# Substitutions in a minibinder against a Paracoccus phage head closure protein

A tryptophan stood out at the binding site on the phage head closure protein from Paracoccus, offering both a broad aromatic face and a ring NH for hydrogen bonding. It lay on a strand, in a site that also included several arginines, a threonine and a helical alanine-glycine pair. All structures and binding effects described here were predicted by computation rather than measured in a laboratory.

Target sequence: MAQRDQKSAGQLTKRAEFLKPFMEKDADGRVIQRYDLQFRSWAHVLPLRGGEQIMQARMAAKAPAIVTIRATPEAREITSEWRLRIGGIEYDLKEHPRESQDRAFLEMLVEA

Starting binder sequence: SEAKEKVYKIFDKIYEKIQEVADKLIKKFPEREEEIVKLHPYVMDQITKIKDFLLELIEELEQ

Here is the predicted structure of the unmutated complex.
């Protein structure tokens, strides 16, 4: 039952793409919204376990997870309106990212 | 212990450098990105095995 209590950069093994919403105007002046890739980061993905999550999977295609990345200046720009993509799956952020206690990492709840 | 803390700090830097190299390789060979991304967890796991071995040895010596 040995488990390390500290987060480790060695766990950041998945490739995540972070997408920011932008509003722009087309040639006709219409406002449209799109998501633009801002940066890529190595990430840890912790799927949230639970009987309730498993039972609800048949009713909705939700896949909640905790995503952890390094707290770089560009990562600190992430807000709850952003999306991220890992392995072809896009996720909504469900909350503003929070810093780990040592401030080296950002953690965020996401849902597919 | 002080020795274990040094191992943690050194390996955090090693992980960061490996990921910087992976990032550079992906930028230089974007057609190989899928292969690099797929390989990356294996490389990180192997490094972690070395780190864990060193931490175990330090633990035994400090007993």
């Amino acid at each position: 039952m040995a488990q390390r209590d500290q987060k480790s950069a060695g766990q950041l093994t998945k490739r995540a793409e972070f997408l920011k919403p932008f509003m722009e105007k087309d040639a006709d002046g219409r406002v449209i919204q799109r998501y633009d890739l801002q940066f890529r980061s190595w990430a840890h993905v912790l799927p949230l376990r639970g009987g309730e999550q498993i039972m609800q999977a048949r009713m909705a295609a939700k896949a909640p997870a905790i995503v952890t990345i390094r707290a770089t200046p560009e990562a600190r720009e992430i807000t709850s309106e952003w999306r991220l993509r890992i392995g072809g799956i896009e996720y909504d952020l469900k909350e503003h990212p929070r810093e780990s206690q040592d401030r080296a990492f950002l953690e965020m709840l996401v849902e597919a | 212990s002080e020795a274990k803390e040094k191992v943690y700090k050194i390996f955090d830097k090693i992980y960061e450098k490996i990921q910087e190299v992976a990032d550079k390789l992906i930028k230089k060979f974007p057609e190989r990105e899928e292969e690099i991304v797929k390989l990356h967890p294996y490389v990180m796991d192997q490094i972690t095995k070395i780190k864990d071995f060193l931490l175990e040895l330090i633990e035994e010596l400090e007993q």

The 63-residue binder faced this tryptophan, Trp42, with two helices. Each trial made one substitution in the incumbent, the best design up to that point, and was compared with it.

## Trial 1: D45K

D45K reversed the charge of binder Asp45, a helix 2 residue with no lasting target contact. In this variant, the binder's predicted hold on the target was essentially unchanged. Lysine found no steady partner either, which probably explained the indifference to charge. The starting design remained the incumbent.

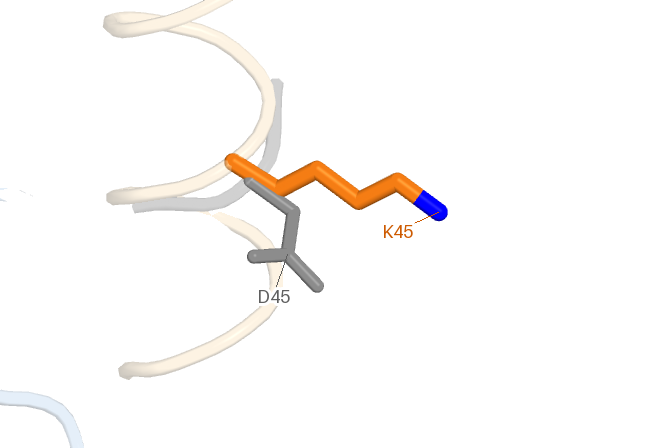
D45K is shown with the old side chain in gray and the new one in orange, with no target residue (blue in other close-ups) near enough to be drawn. The close-ups each come from a single predicted structure, whose polar contacts are dashed; a bond that most other predictions lack is treated as absent in the text.

## Trial 2: D23E

On helix 1, binder Asp23 formed a salt bridge with target Arg15 and a hydrogen bond with Trp42. Should D23E be adopted, the prediction ran, the target would be held more weakly. Glutamate kept both interactions, but binder Ile26 lost contact with Trp42, suggesting that the extra methylene disturbed nearby packing. Asp23 stayed.

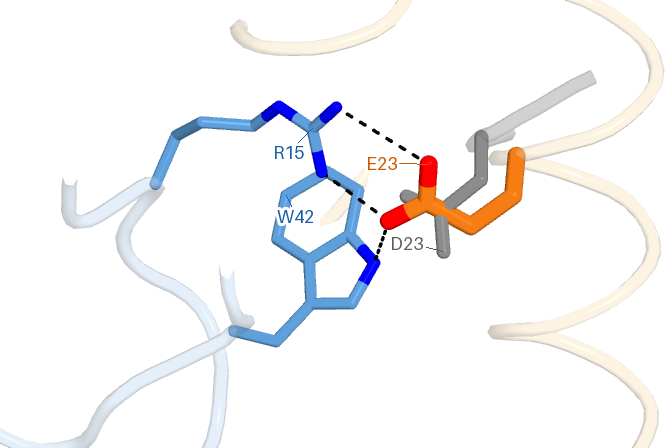
D23E is shown with target Arg15 and Trp42.

## Trial 3: Q19N

Q19N shortened binder Gln19 on helix 1, which lay against target Trp42 and hydrogen-bonded to Arg70 and the Leu12 backbone. Relative to the incumbent, it made the computed interaction weaker and was dropped. The variant could not be placed reliably on the target. An amide held closer to the helix may have been awkward to accommodate beside Trp42.

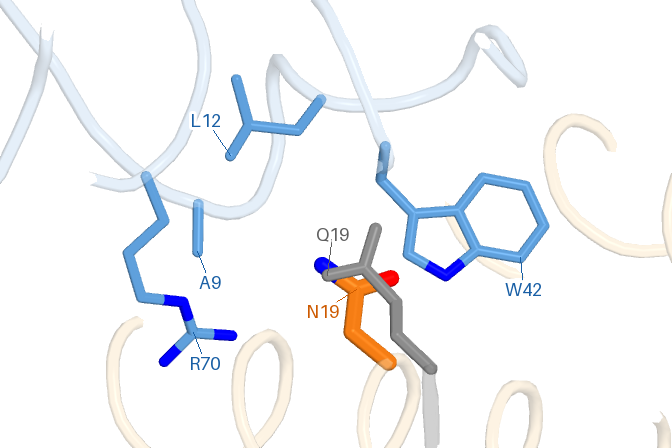
Q19N is shown with target Ala9, Leu12, Trp42 and Arg70.

## Trial 4: T48Q

Binder Thr48, on helix 2, only grazed target Gly10. In the T48Q variant, the modelled hold was weaker, so threonine stayed. The new glutamine made no persistent contact, while binder Gln19 gained a hydrogen bond to the backbone of target Ala9. These contacts did not explain the loss.

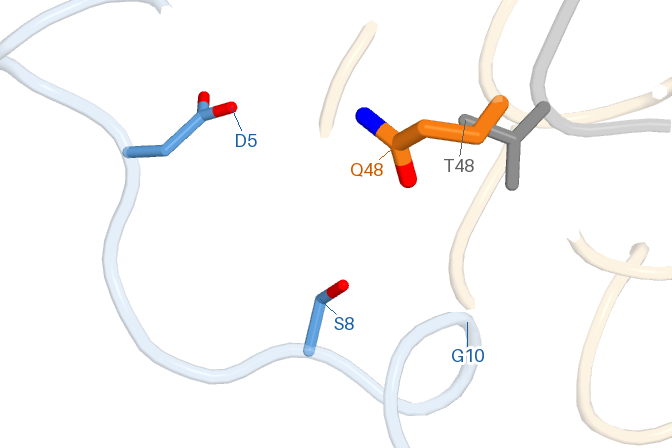
T48Q is shown with target Asp5, Ser8 and Gly10.

## Trial 5: V37W

Binder Val37, on helix 2, rested against target Arg15. With V37W adopted, the target was expected to be held far more weakly. No dependable binding arrangement emerged, perhaps because the indole was too large for a space that suited valine. The substitution was discarded.

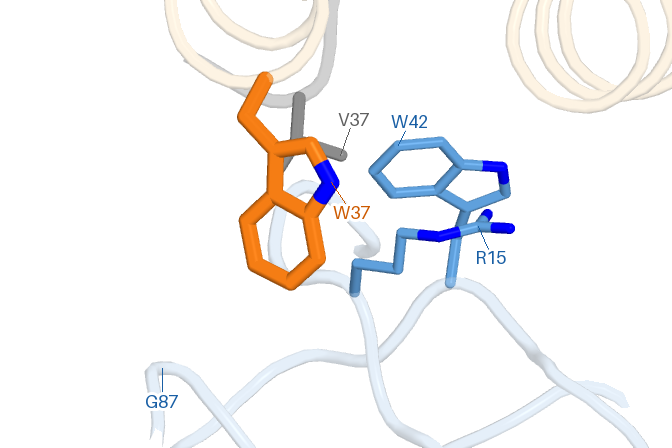
V37W is shown with target Arg15, Trp42 and Gly87.

## Trial 6: Y15I

Binder Tyr15, on helix 1, covered target Ala9 and Gly10. Relative to the incumbent, Y15I weakened the predicted interaction and was not kept. Isoleucine touched the same residues, but its branched shape probably matched them less well. Alanine and glycine leave the backbone exposed, creating a surface that a flat ring can cover closely.

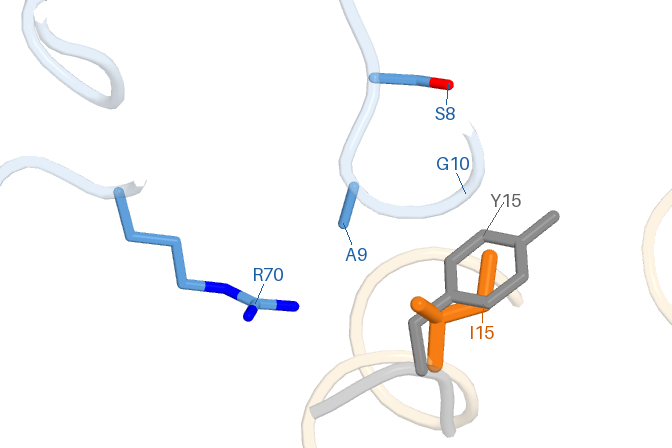
Y15I is shown with target Ser8, Ala9, Gly10 and Arg70.

## Trial 7: Y15D

Y15D replaced the same ring over target Ala9 and Gly10 with a short acid. In this variant, the computed hold was far weaker, and the binder's placement was uncertain. Aspartate likely gave up nonpolar coverage while bringing a charge that was costly to bury. Tyr15 remained.

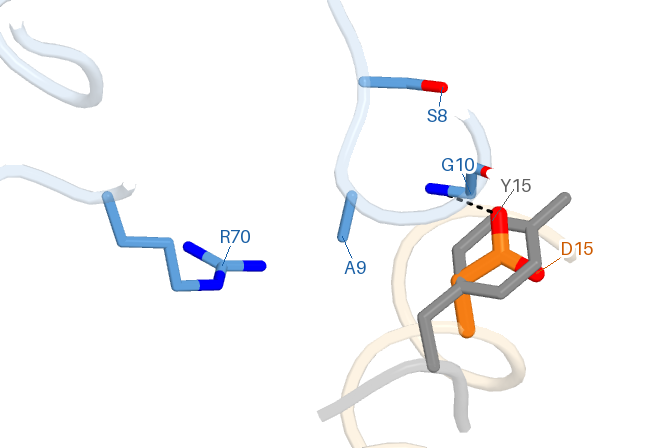
Y15D is shown with target Ser8, Ala9, Gly10 and Arg70.

## Trial 8: V37R

V37R put a long, basic side chain where binder Val37 met target Arg15. Were it adopted, the target was predicted to be held more weakly. The new arginine still lay against Arg15, so repulsion between like charges, along with added bulk, was a plausible cause. Valine was retained.

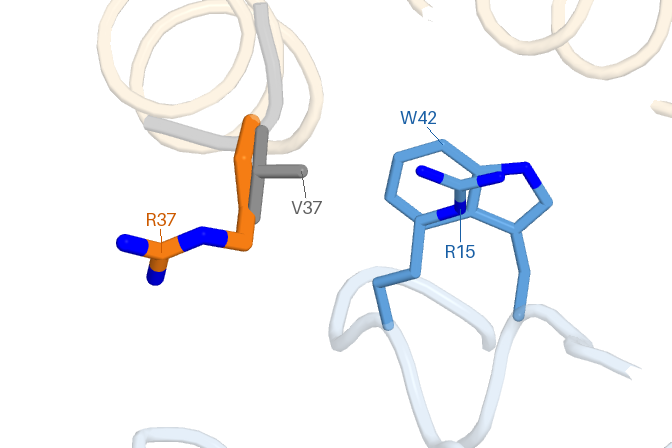
V37R is shown with target Arg15 and Trp42.

## Trial 9: I26Y

Binder Ile26, on helix 1, leaned on target Trp42. Compared with the incumbent, I26Y made the modelled interaction much weaker and was rejected. The bound arrangement was unresolved, but the longer, rigid tyrosine may have crowded the tryptophan.

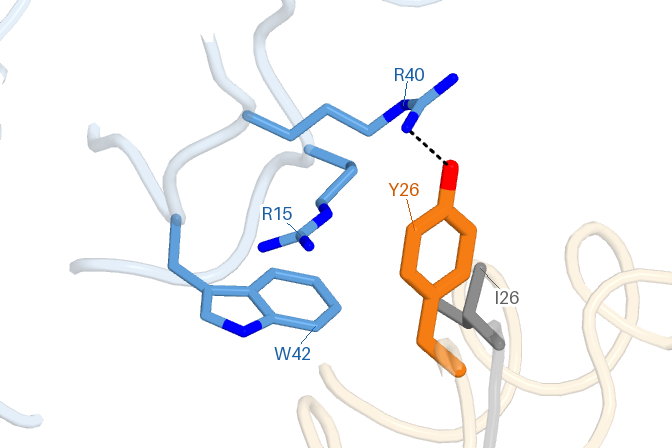
I26Y is shown with target Arg15, Arg40 and Trp42.

## Trial 10: D23F

D23F exchanged the binder carboxylate that linked target Arg15 and Trp42 for a phenyl ring. In this variant, the predicted hold was weaker, and no trustworthy geometry was obtained. Phenylalanine could supply neither the salt bridge nor the hydrogen bond, which probably accounted for the decline. Asp23 was kept.

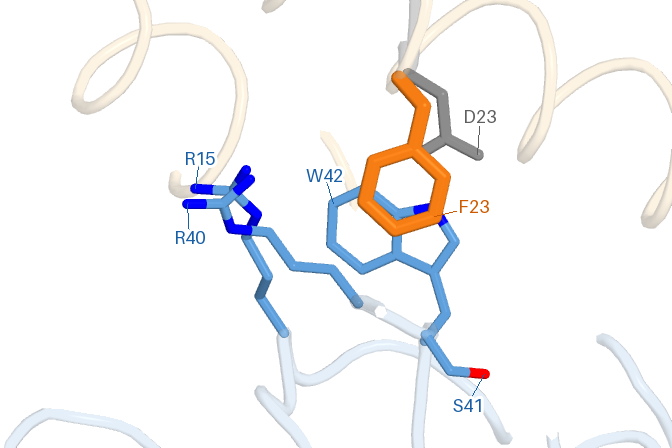
D23F is shown with target Arg15, Arg40, Ser41 and Trp42.

## Trial 11: E33W

Binder Glu33, on helix 2, brushed target Arg40. Adopting E33W was expected to leave the target more weakly held, so glutamate stayed. The new tryptophan found no stable contact. It may have removed a loose attraction to the target's arginines without adding any packing in return.

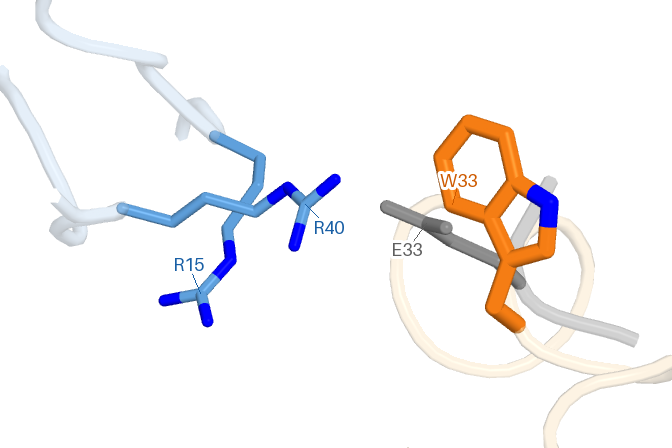
E33W is shown with target Arg15 and Arg40.

## Trial 12: P41K

Binder Pro41 sat within helix 2, against target Thr13. Relative to the incumbent, P41K made the predicted interaction stronger. Lysine kept the Thr13 contact, while binder Val37 shifted from target Arg15 to Trp42. Because proline lacks the backbone NH needed for regular helical hydrogen bonding, its removal may have let the helix settle better against the tryptophan. The P41K design became the incumbent.

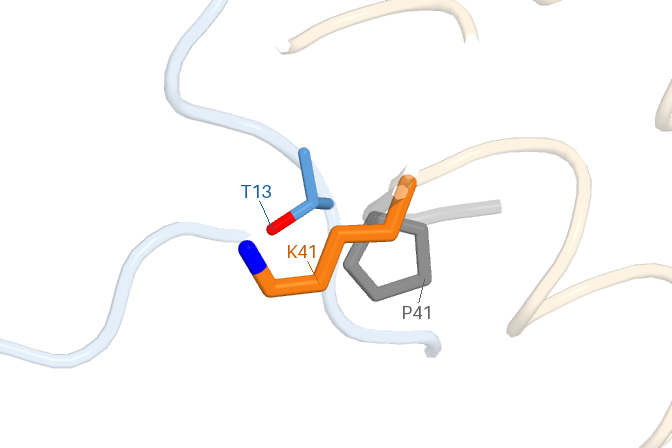
P41K is shown with target Thr13.

## Trial 13: M44Y

Binder Met44, on helix 2, lay across target Gly10 and Thr13. In the M44Y variant, the computed hold was far weaker, and methionine was retained. Tyrosine touched target Gln11, Leu12 and Thr13 and hydrogen-bonded to the Leu12 backbone, while binder Glu16 reached target Arg70. However, position 44 left Gly10, and binder Tyr15 lost target Ala9. Disturbing the fit over these small residues apparently cost more than the new contacts returned.

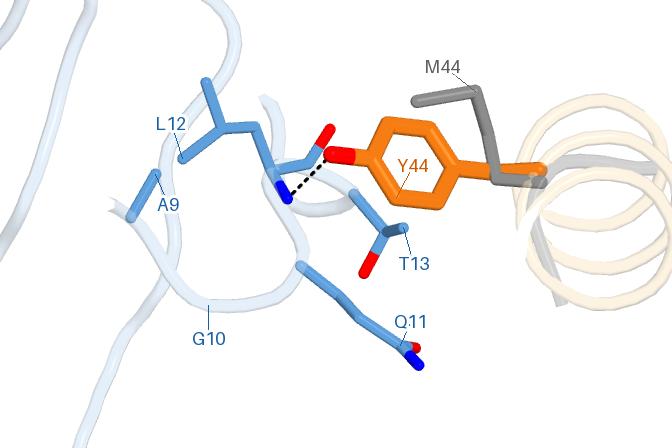
M44Y is shown with target Ala9, Gly10, Gln11, Leu12 and Thr13.

## Trial 14: D23E

D23E was tried again, now alongside Lys41, with binder Asp23 still bonded to target Arg15 and Trp42. Should it be adopted here, the target would be held more weakly, according to the prediction. Glutamate preserved both bonds and also pressed against Trp42. Target Arg70 gained a contact with binder Glu16 but lost its hydrogen bond to binder Gln19. The longer acid again seemed to fit at a neighbor's expense, and it was dropped.

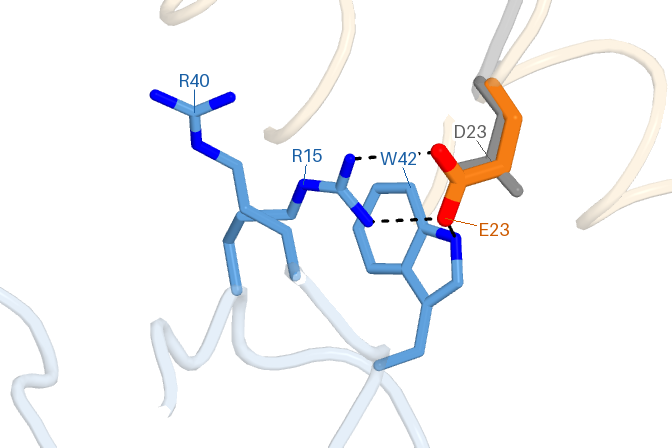
D23E is shown with target Arg15, Arg40 and Trp42.

## Trial 15: E33K

In the incumbent, binder Glu33 now made glancing contact with target Arg15. Against that design, E33K made the modelled interaction far weaker and was discarded. The complex had no well-defined arrangement. Turning an attraction to nearby arginines into repulsion could explain the loss, since charges act beyond direct contact.

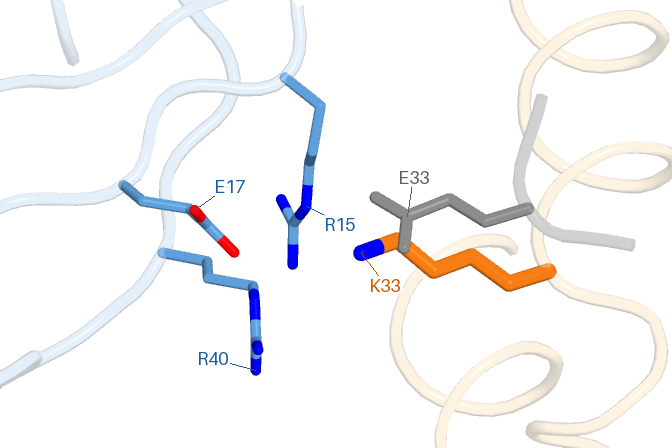
E33K is shown with target Arg15, Glu17 and Arg40.

## Trial 16: H40R

Binder His40, on helix 2, nestled against target Thr13 and Trp42. In the H40R variant, the predicted hold was much weaker, and new contacts could not be assigned with confidence. A long cation was probably a poor substitute for a compact ring on this arginine-rich surface. His40 stayed.

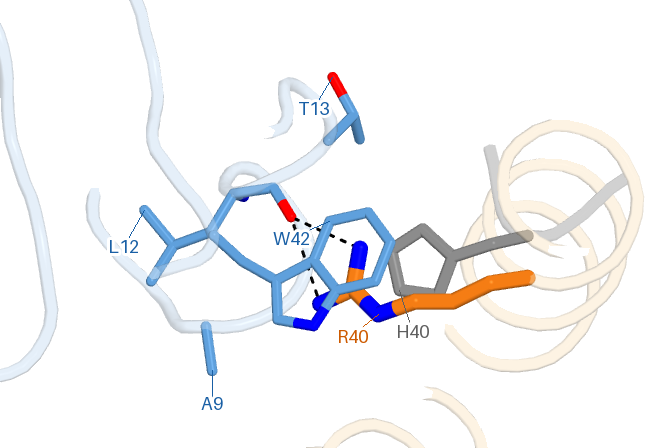
H40R is shown with target Ala9, Leu12, Thr13 and Trp42.

## Trial 17: T48K

T48K replaced binder Thr48, still only just in reach of target Gly10. If it were adopted, the target was expected to be held far more weakly. Lysine had no steady partner, and binder Glu16 gained a contact with target Arg70, neither of which accounted for so large a drop. Threonine was kept.

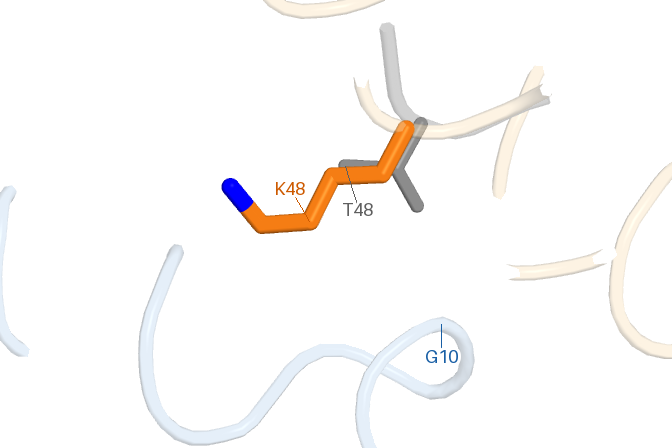
T48K is shown with target Gly10.

## Trial 18: Q19G

Q19G removed the binder side chain that touched target Trp42 and hydrogen-bonded to Arg70 and the Leu12 backbone. Relative to the incumbent, it made the predicted interaction stronger and was carried forward. The Gly19 backbone now hydrogen-bonded to Trp42, while target Arg70 gained a hydrogen bond with the backbone of binder Asp12 and a contact with binder Glu16. Removing the side chain, where asparagine had merely shortened it, may have let helix 1 approach the target more closely.

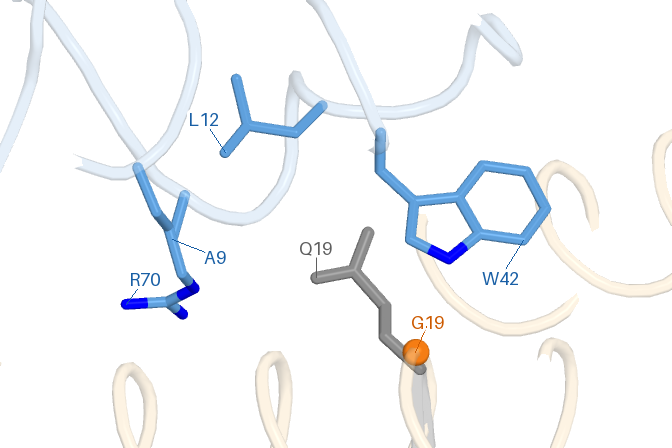
Q19G is shown with target Ala9, Leu12, Trp42 and Arg70.

## The design with P41K and Q19G

The best design overall combined P41K and Q19G. It was predicted to bind far better than the starting design, and its interface was modelled with confidence.

Final binder sequence: SEAKEKVYKIFDKIYEKIGEVADKLIKKFPEREEEIVKLHKYVMDQITKIKDFLLELIEELEQ

Binder Gly19, Ala22, Asp23, Ile26, Val37 and His40 surrounded target Trp42, and binder Asp12 formed a salt bridge with target Arg70. Farther out, binder Tyr8 lay against target Arg4, and binder Lys51 hydrogen-bonded to target Ser8.

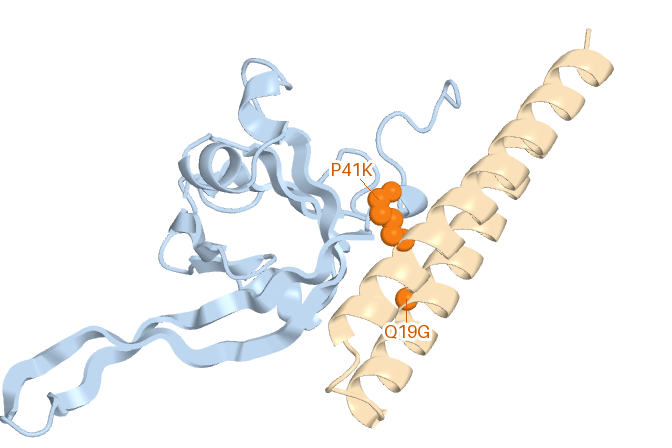
The whole final complex is shown with the target in pale blue, the binder in pale orange and the Q19G and P41K positions as orange spheres.

## What this target wanted from a binder

The predictions favored a close fit of compact binder residues around target Trp42: glycine at 19, isoleucine at 26, valine at 37 and histidine at 40. At 23, they preferred the short acid aspartate, which linked target Arg15 and Trp42. The target's Ala9, Gly10 and Thr13 surface was best served by an aromatic ring at 15, a flexible methionine at 44 and lysine rather than proline at 41. At the margins, glutamate at 33 and threonine at 48 were worth keeping despite their faint contacts, whereas position 45 tolerated either charge.

The predictions disfavored large aromatics at 23, 26, 33, 37 and 44, and positive charges at 33, 37, 40 and 48. Even the conservative D23E and Q19N reduced modelled binding. Extra contacts from one side chain were a poor guide, as M44Y showed, and both retained substitutions appeared to work by improving how the binder's helices met the target.